# Shaping a nanobody interface against glucose-specific EIIA

The target was the glucose-specific EIIA component of the Oceanobacillus iheyensis PTS system: MFKNLFKIKEREPKEITVVAPITGEIIPLEEVPDPVFAQKMMGEGVAVKPANGEVISPVDGEVKLVFQTKHAIIVEAENNAEILIHIGLDTVNLEGEGFTAHVKDGDIVKVGDKLMSFDIATIEEKATSSITPIIISNTDNVREVKNIKVTEVTAGENQILQVIN

The starting binder was a 124-residue nanobody: EVQLVESGGGVVQPGGSLRLSCAASGFTFRYYTIYWYRQAAGIERELIAAILDGGLIAYVDSVKGRFTISRDNSENTMYLQMNSLRAEDTGLYYCARQITSRGKRNGPTIELSWGQGTLVTVSS

This is the structural model for those sequences.
Amino acid sequence: MFKNLFKIKEREPKEITVVAPITGEIIPLEEVPDPVFAQKMMGEGVAVKPANGEVISPVDGEVKLVFQTKHAIIVEAENNAEILIHIGLDTVNLEGEGFTAHVKDGDIVKVGDKLMSFDIATIEEKATSSITPIIISNTDNVREVKNIKVTEVTAGENQILQVIN
Amino acid sequence: EVQLVESGGGVVQPGGSLRLSCAASGFTFRYYTIYWYRQAAGIERELIAAILDGGLIAYVDSVKGRFTISRDNSENTMYLQMNSLRAEDTGLYYCARQITSRGKRNGPTIELSWGQGTLVTVSS
């Protein structure tokens, strides 16, 4: 411990990179058709208009919460940033129809691990939109969230956010 | 028919409290994001709080720690408990829900269904 304390005495901000959890088109948060997300009342982030229904972990970390209706998930990154992936808009009214969870609360995950699957056709028929906000939900507890300039992403490949704690 | 009816407004001194209600009919309340907006005279309506689907709650900074949103799904009613009221909280308070046509749109718009509002006056 003493020798390691010497090596970690310099302070560096803990920083993680968030990769795209869903393949699709990046939508600026301000363009999401829900004012709670568009006005950043839930935090900083981006959204994706999904091309398919596969959701992977955007960070190494721990599954903090799989919502009972499976329309949303929170993953906690190693720097304690909390990433909310809210699949579609007004999607709780599906009561889990079209969603499959592949993880549970407390699971340890790495970038690319499968989290959820969803049926885009079901969401677009029965909900407001398939546009999926990806939010740093504890933004007040991190120093900075930077959006990485990108327009189209492939899940697990593109970086979308940089979070400095 | 979607209907929203606000109540509970009134006149209160600075530092006081009021509890607003938003009674809903024509839809299943717990499945939708329900918003509180307020409008001071001569100003655009501003979003101040929301309870999202799944129970997530959001506030703007100006009301955090003073206002508490909640809902009773069995009564199809949302509440806004307003504490530590200030003169700048004076205004007409509305609840609202997003209107969609079956959840399918090219370039969806934010259209809201509104109640008639309930007046809050904070005056010494």

The site combined a hydrophobic patch (target P35, V36, F37, M41, M42 and F67), a polar cluster (H71, H86 and D90) and a rim running from E124 to T128. Numbering is sequential along each chain and follows no antibody scheme. All structures and binding outcomes here were computed, and none was measured.

## The hydrophobic patch and its polar neighbours

The first mutant was L56I+S101R+T109K. In CDR2, L56 had touched target M42, F67 and L84, while the two CDR3 residues had no steady partners. Against the starting design, predicted binding was judged far worse. The pose shifted: I56 lost target L84, K109 made a backbone hydrogen bond to target T128, and binder Y35 lost its bond to target D34. No single edit could be blamed.

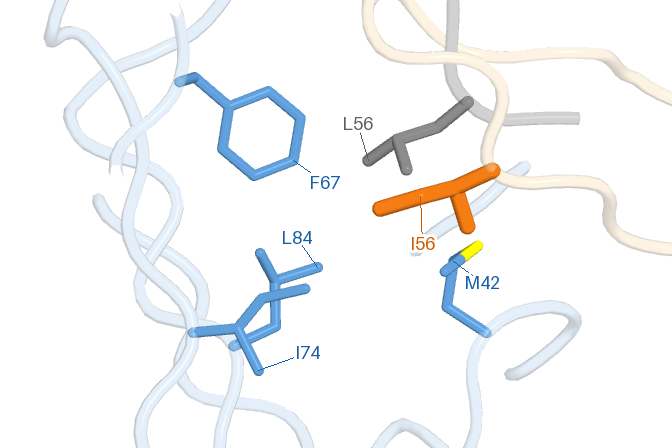
L56I near target M42, F67, I74 and L84, with the old side chain gray, the new one orange and target residues blue. Dashes in these pictures mark polar contacts in a single prediction; some don't hold up in repeat predictions, and the text doesn't count them.

In D53S+Q98L, the original aspartate had hydrogen-bonded to target H86 and the backbone of T91 and V92, and the glutamine to the backbone of target P33. The modelled effect on binding was a reduction. S53 merely rested against target V92, and L98 against target D34, so the lost hydrogen bonds were a plausible cost.

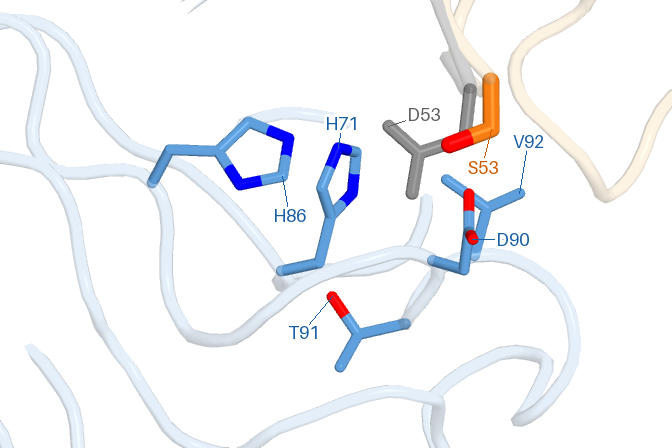
D53S beside target H71, H86, D90, T91 and V92.

Y31T+I110E replaced a CDR1 tyrosine that lay against target N93 and E95, and a CDR3 isoleucine that covered target P33, D34 and P35. This mutant was expected to bind far more weakly than the start. T31 hardly reached the target, and E110 put a negative charge near target D34. Lost packing and repulsion may both have contributed.

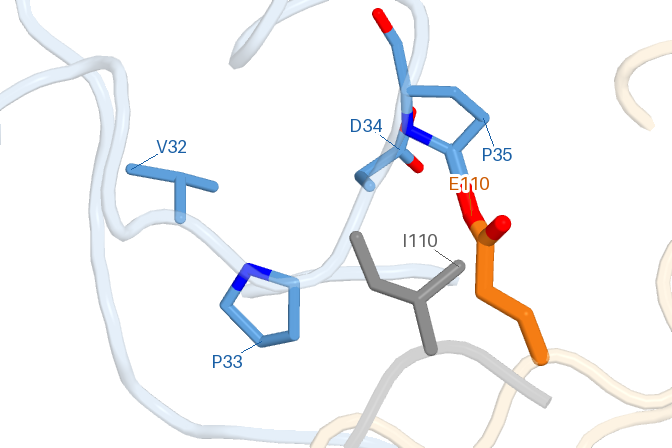
I110E beside target V32, P33, D34 and P35.

D53K+G103I reversed the charge of the aspartate bonded to target H86 and enlarged a CDR3 glycine that had no steady contact. According to the model, the pair likely diminished binding greatly. The binder could not be placed reliably, leaving no contacts to interpret, although lysine could hardly replace aspartate as a hydrogen-bond acceptor.

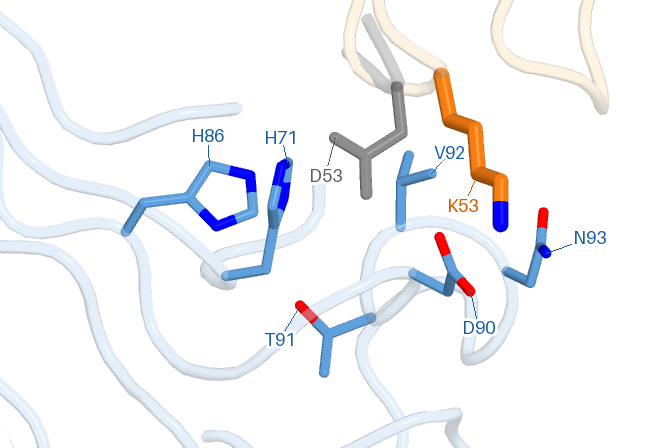
D53K with target H71, H86, D90 and V92.

L52W+G54L enlarged two CDR2 residues: L52 had contacted target V36, F37 and M42, and G54 had grazed target F67, H71 and V92. Predicted binding was judged far worse than that of the start. W52 additionally reached target L84 and H86, and L54 met target V92, but binder Y35 lost its bond to target D34. Fitting both side chains may have disturbed the surrounding interface.

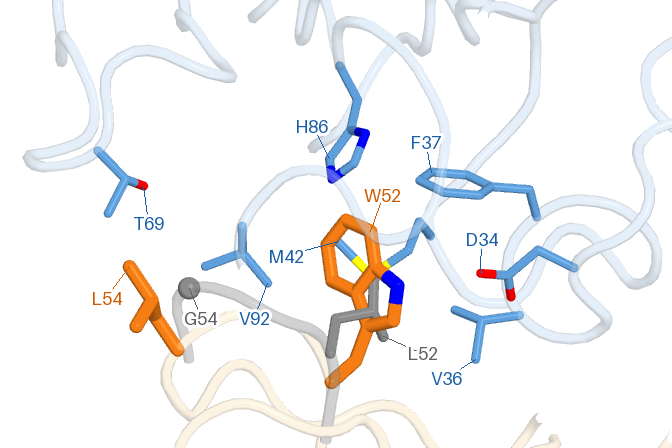
L52W+G54L among target V36, F37, M42, H86 and V92.

Y32L+L52I changed the same leucine more conservatively, along with a CDR1 tyrosine that skimmed target D90 and N93. The computed effect was an improvement, making this the best design so far. L32 had no steady contact, and I52 kept target V36 and M42. Binder D53 gained a hydrogen bond to target H71 and no longer sat near the like-charged D90, suggesting an indirect benefit.

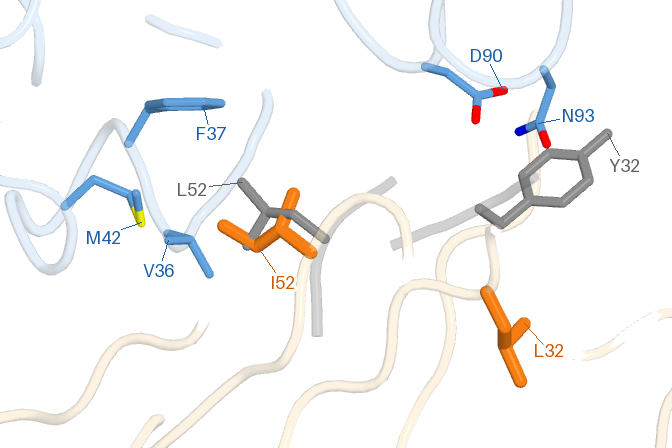
Y32L+L52I with target V36, F37, M42, D90 and N93.

## Around target D34, M41 and F67

In Y35V+A58S, the tyrosine had bonded to target D34 and covered P35 and V36, while the alanine touched target M41. Weaker binding was predicted than for the best design so far. S58 added a hydrogen bond to the target M41 backbone, but V35 only brushed target V36. The new bond probably could not make up for the missing ring and hydroxyl.

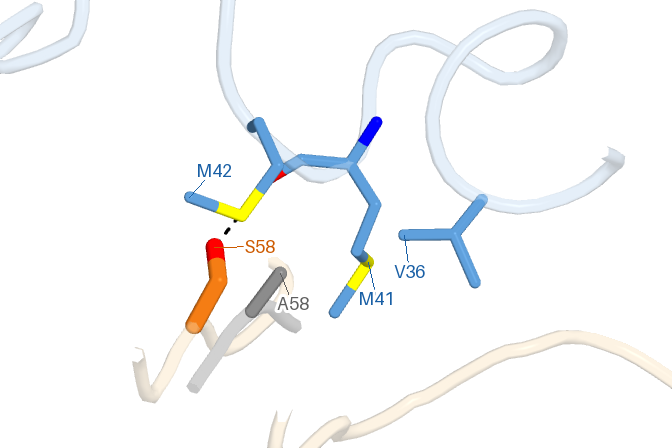
A58S beside target V36, M41 and M42.

Y59W+T100D altered two peripheral residues, Y59 lightly touching target M41 and T100 grazing target D90 and T128. The model suggested no appreciable effect on binding, and neither edit was kept. W59 remained marginal and D100 found no steady partner, which may explain the indifference.

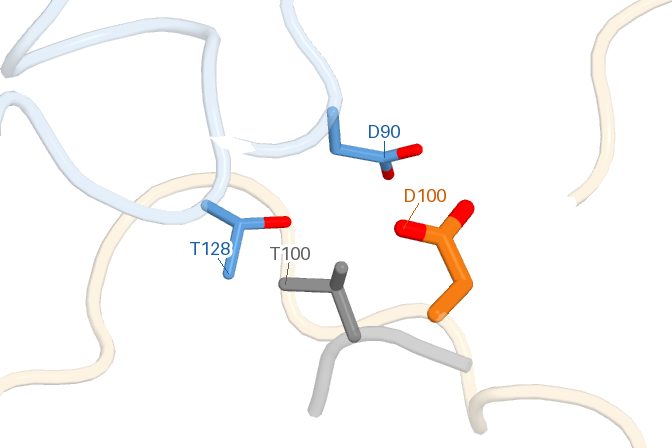
T100D with target D90 and T128.

I52L+G55I+L56I reworked CDR2, where I52 touched target V36 and M42, G55 had no steady contact, and L56 touched target M42 and F67. Predicted binding was judged better, and this became the best design so far. L52 met target F37 and M42, I56 kept both partners, and I55 settled against target F67. Extra hydrophobic cover on that ring was a plausible reason, though G55I was never tested alone.

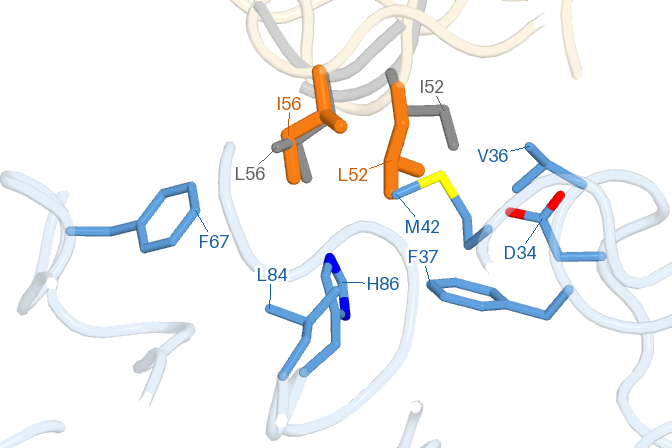
I52L+L56I among target V36, F37, M42, F67 and L84.

## CDR1 and the surface around target V92

In Y31I+Y35H+T100R, Y31 had touched target T69, V92 and E95, while Y35 and T100 had hydrogen-bonded to target D34 and T128, respectively. The modelled effect was a reduction in binding. I31 lost target T69, and H35 touched only target V36. R100 bonded to the backbone of target E125 and A127, but apparently did not offset the loss of both tyrosines.

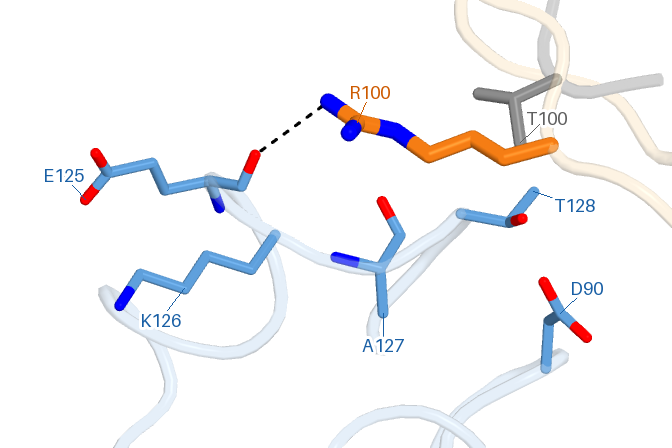
T100R with target D90, E125, K126, A127 and T128.

Y31H+I56L+Q98L changed Y31 again, along with I56, which lay on target M42 and F67, and Q98, by now only loosely engaged. Binding was expected to be on par with the best design so far, which stayed unchanged. H31 kept only target V92, L56 added target L84, and L98 met target D34 and P35. Gains and losses may have balanced.

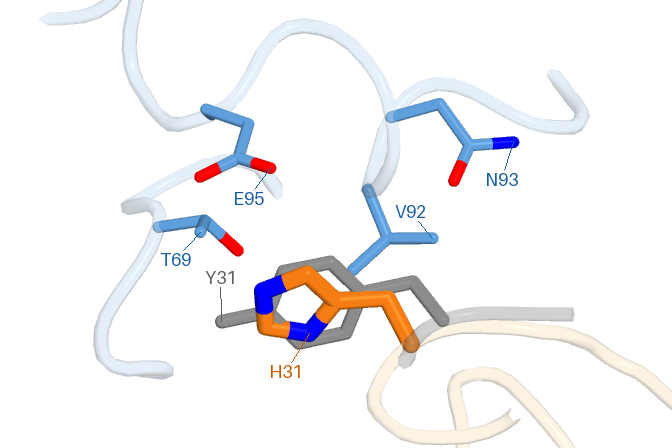
Y31H near target T69, V92, N93 and E95.

Y31H+G54D+P108S combined that histidine with edits at G54, which had no steady partner, and P108, which skimmed target P33, T128 and I131. By the model's account, binding likely diminished. H31 touched target V92 and E95, D54 made no steady contact, and S108 grazed target P33. These contacts explained little; replacing glycine and proline may have altered the loops' preferred shapes.

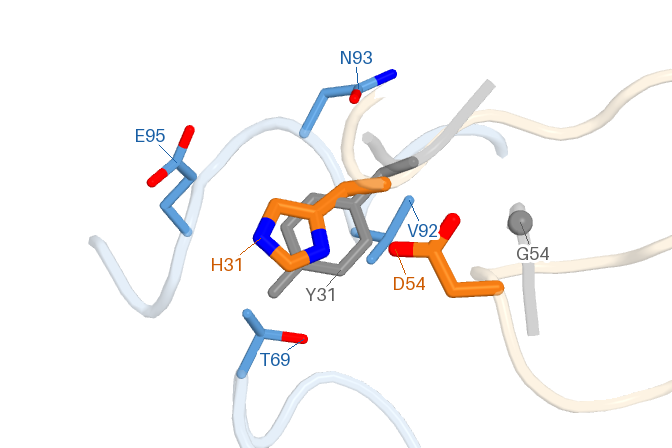
Y31H+G54D with target T69, V92, N93 and E95.

Y31H+L52Y instead paired the histidine with an edit of the leucine lying against target F37 and M42. Predicted binding was judged equivalent, and the edits were not carried forward. H31 hydrogen-bonded to target E95, while Y52 bonded to target D34 and spread across V36, F37, M42 and H86. Losses elsewhere, including binder Y35's contact with target P35, may have cancelled those gains.

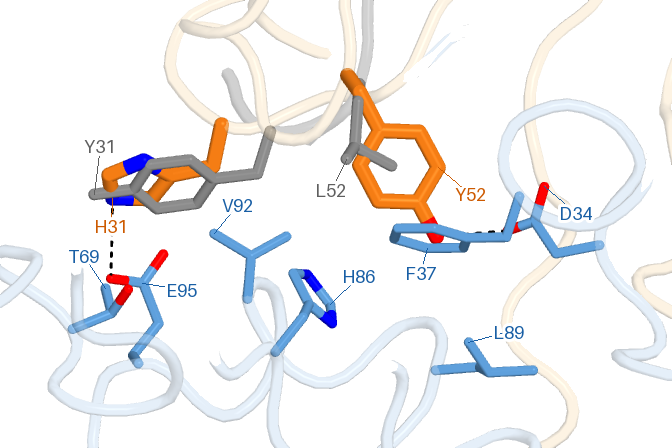
Y31H+L52Y among target D34, F37, T69, H86, V92 and E95.

## CDR3, the rim and the central hydrogen bonds

In R102P+T109K, the arginine had lacked a steady contact and the threonine had only brushed target P33. The computed effect was an improvement, and this mutant became the best design so far. P102 lay against target K126 and A127, and binder G103 formed a backbone-to-backbone hydrogen bond with A127. K109 had no steady partner. Proline may have braced the loop against the rim, although the two edits were not separated.

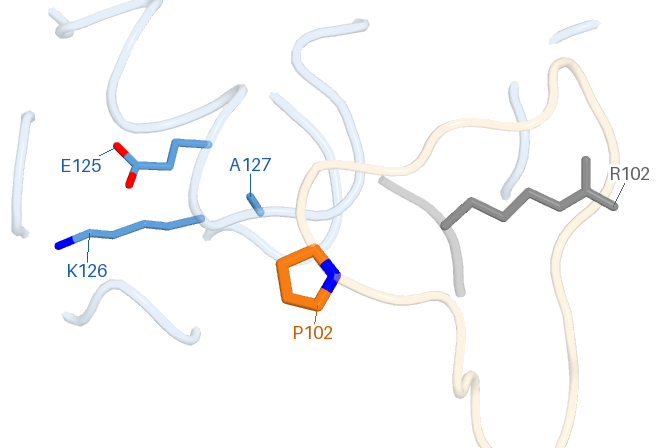
R102P beside target E125, K126 and A127, with the old binder laid onto the new pose.

D53S+G103I changed the aspartate bonded to target H71 and H86 and the glycine bonded to target A127. The mutant was expected to bind more weakly than the best design so far. S53 kept the bond to target H71 but lost H86, and I103 lost the backbone bond. Either loss could have mattered.

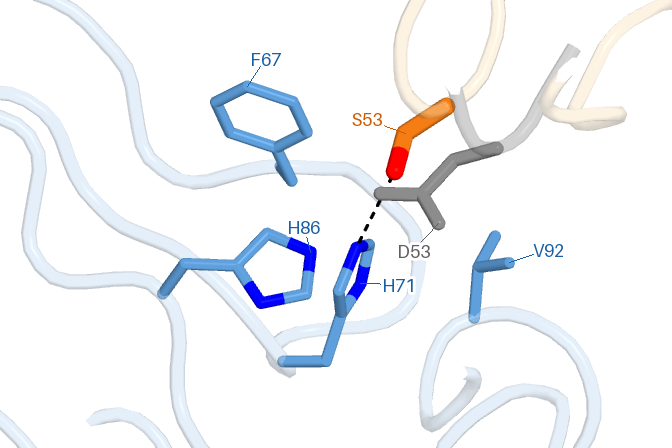
D53S beside target F67, H71, H86 and V92.

In Y35L+G107I, the tyrosine had bonded to target D34 and covered P35 and V36, while the glycine grazed target P33. The model indicated that binding likely diminished. L35 preserved the packing without the hydrogen bond, and I107 reached target P33 and I131, but binder G103 lost its bond to target A127. Added hydrophobic contact seemingly did not replace these polar links.

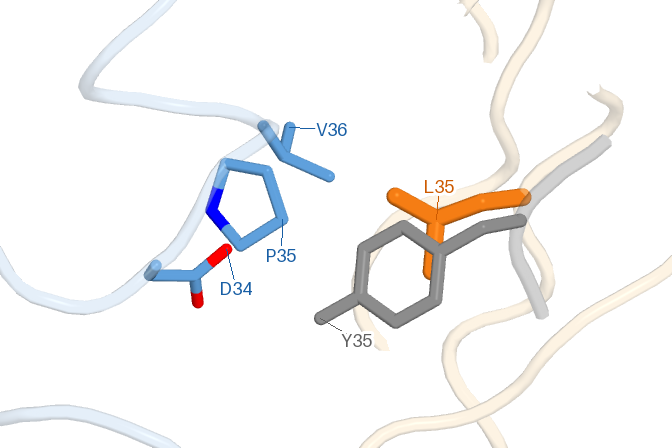
Y35L beside target D34, P35 and V36.

## The whole interface

The best design overall carried Y32L+G55I+L56I+R102P+T109K and was predicted to bind far better than the start: EVQLVESGGGVVQPGGSLRLSCAASGFTFRYLTIYWYRQAAGIERELIAAILDGIIIAYVDSVKGRFTISRDNSENTMYLQMNSLRAEDTGLYYCARQITSPGKRNGPKIELSWGQGTLVTVSS

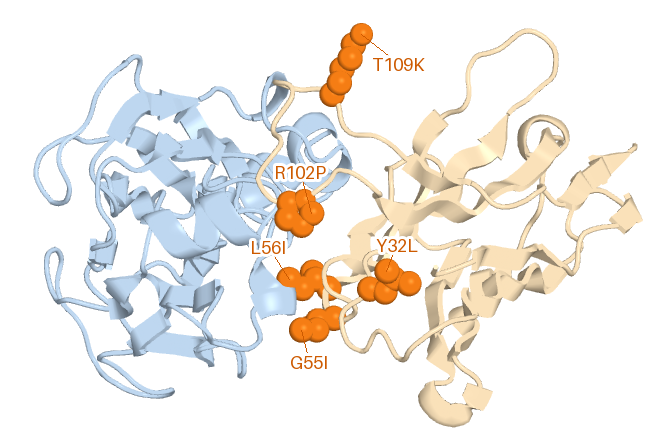
The final complex, with the target pale blue, the binder pale orange and side chains that differ from the start as orange spheres.

The predictions favored hydrophobic side chains over the target's patch: binder L52, I55 and I56 against target F37, M42 and F67, and binder L47, A58 and V60 around target M41. They also favored two polar anchors, binder Y35 bonded to target D34 and binder D53 bonded to target H71 and H86. Every mutant that replaced either fared worse, though always with other edits present.

At the edges, the predictions favored an aromatic ring at binder position 31, where histidine was sometimes tolerated, P102 and G103 beside target A127, and hydrophobic I110 over target P33 and P35. They argued against an acidic residue at binder position 110, lysine at 53 and replacement of G54. Context also mattered: L56I and T109K appeared both in a mutant predicted to be far worse and in the final design, so one poor combination was not enough to rule out an edit.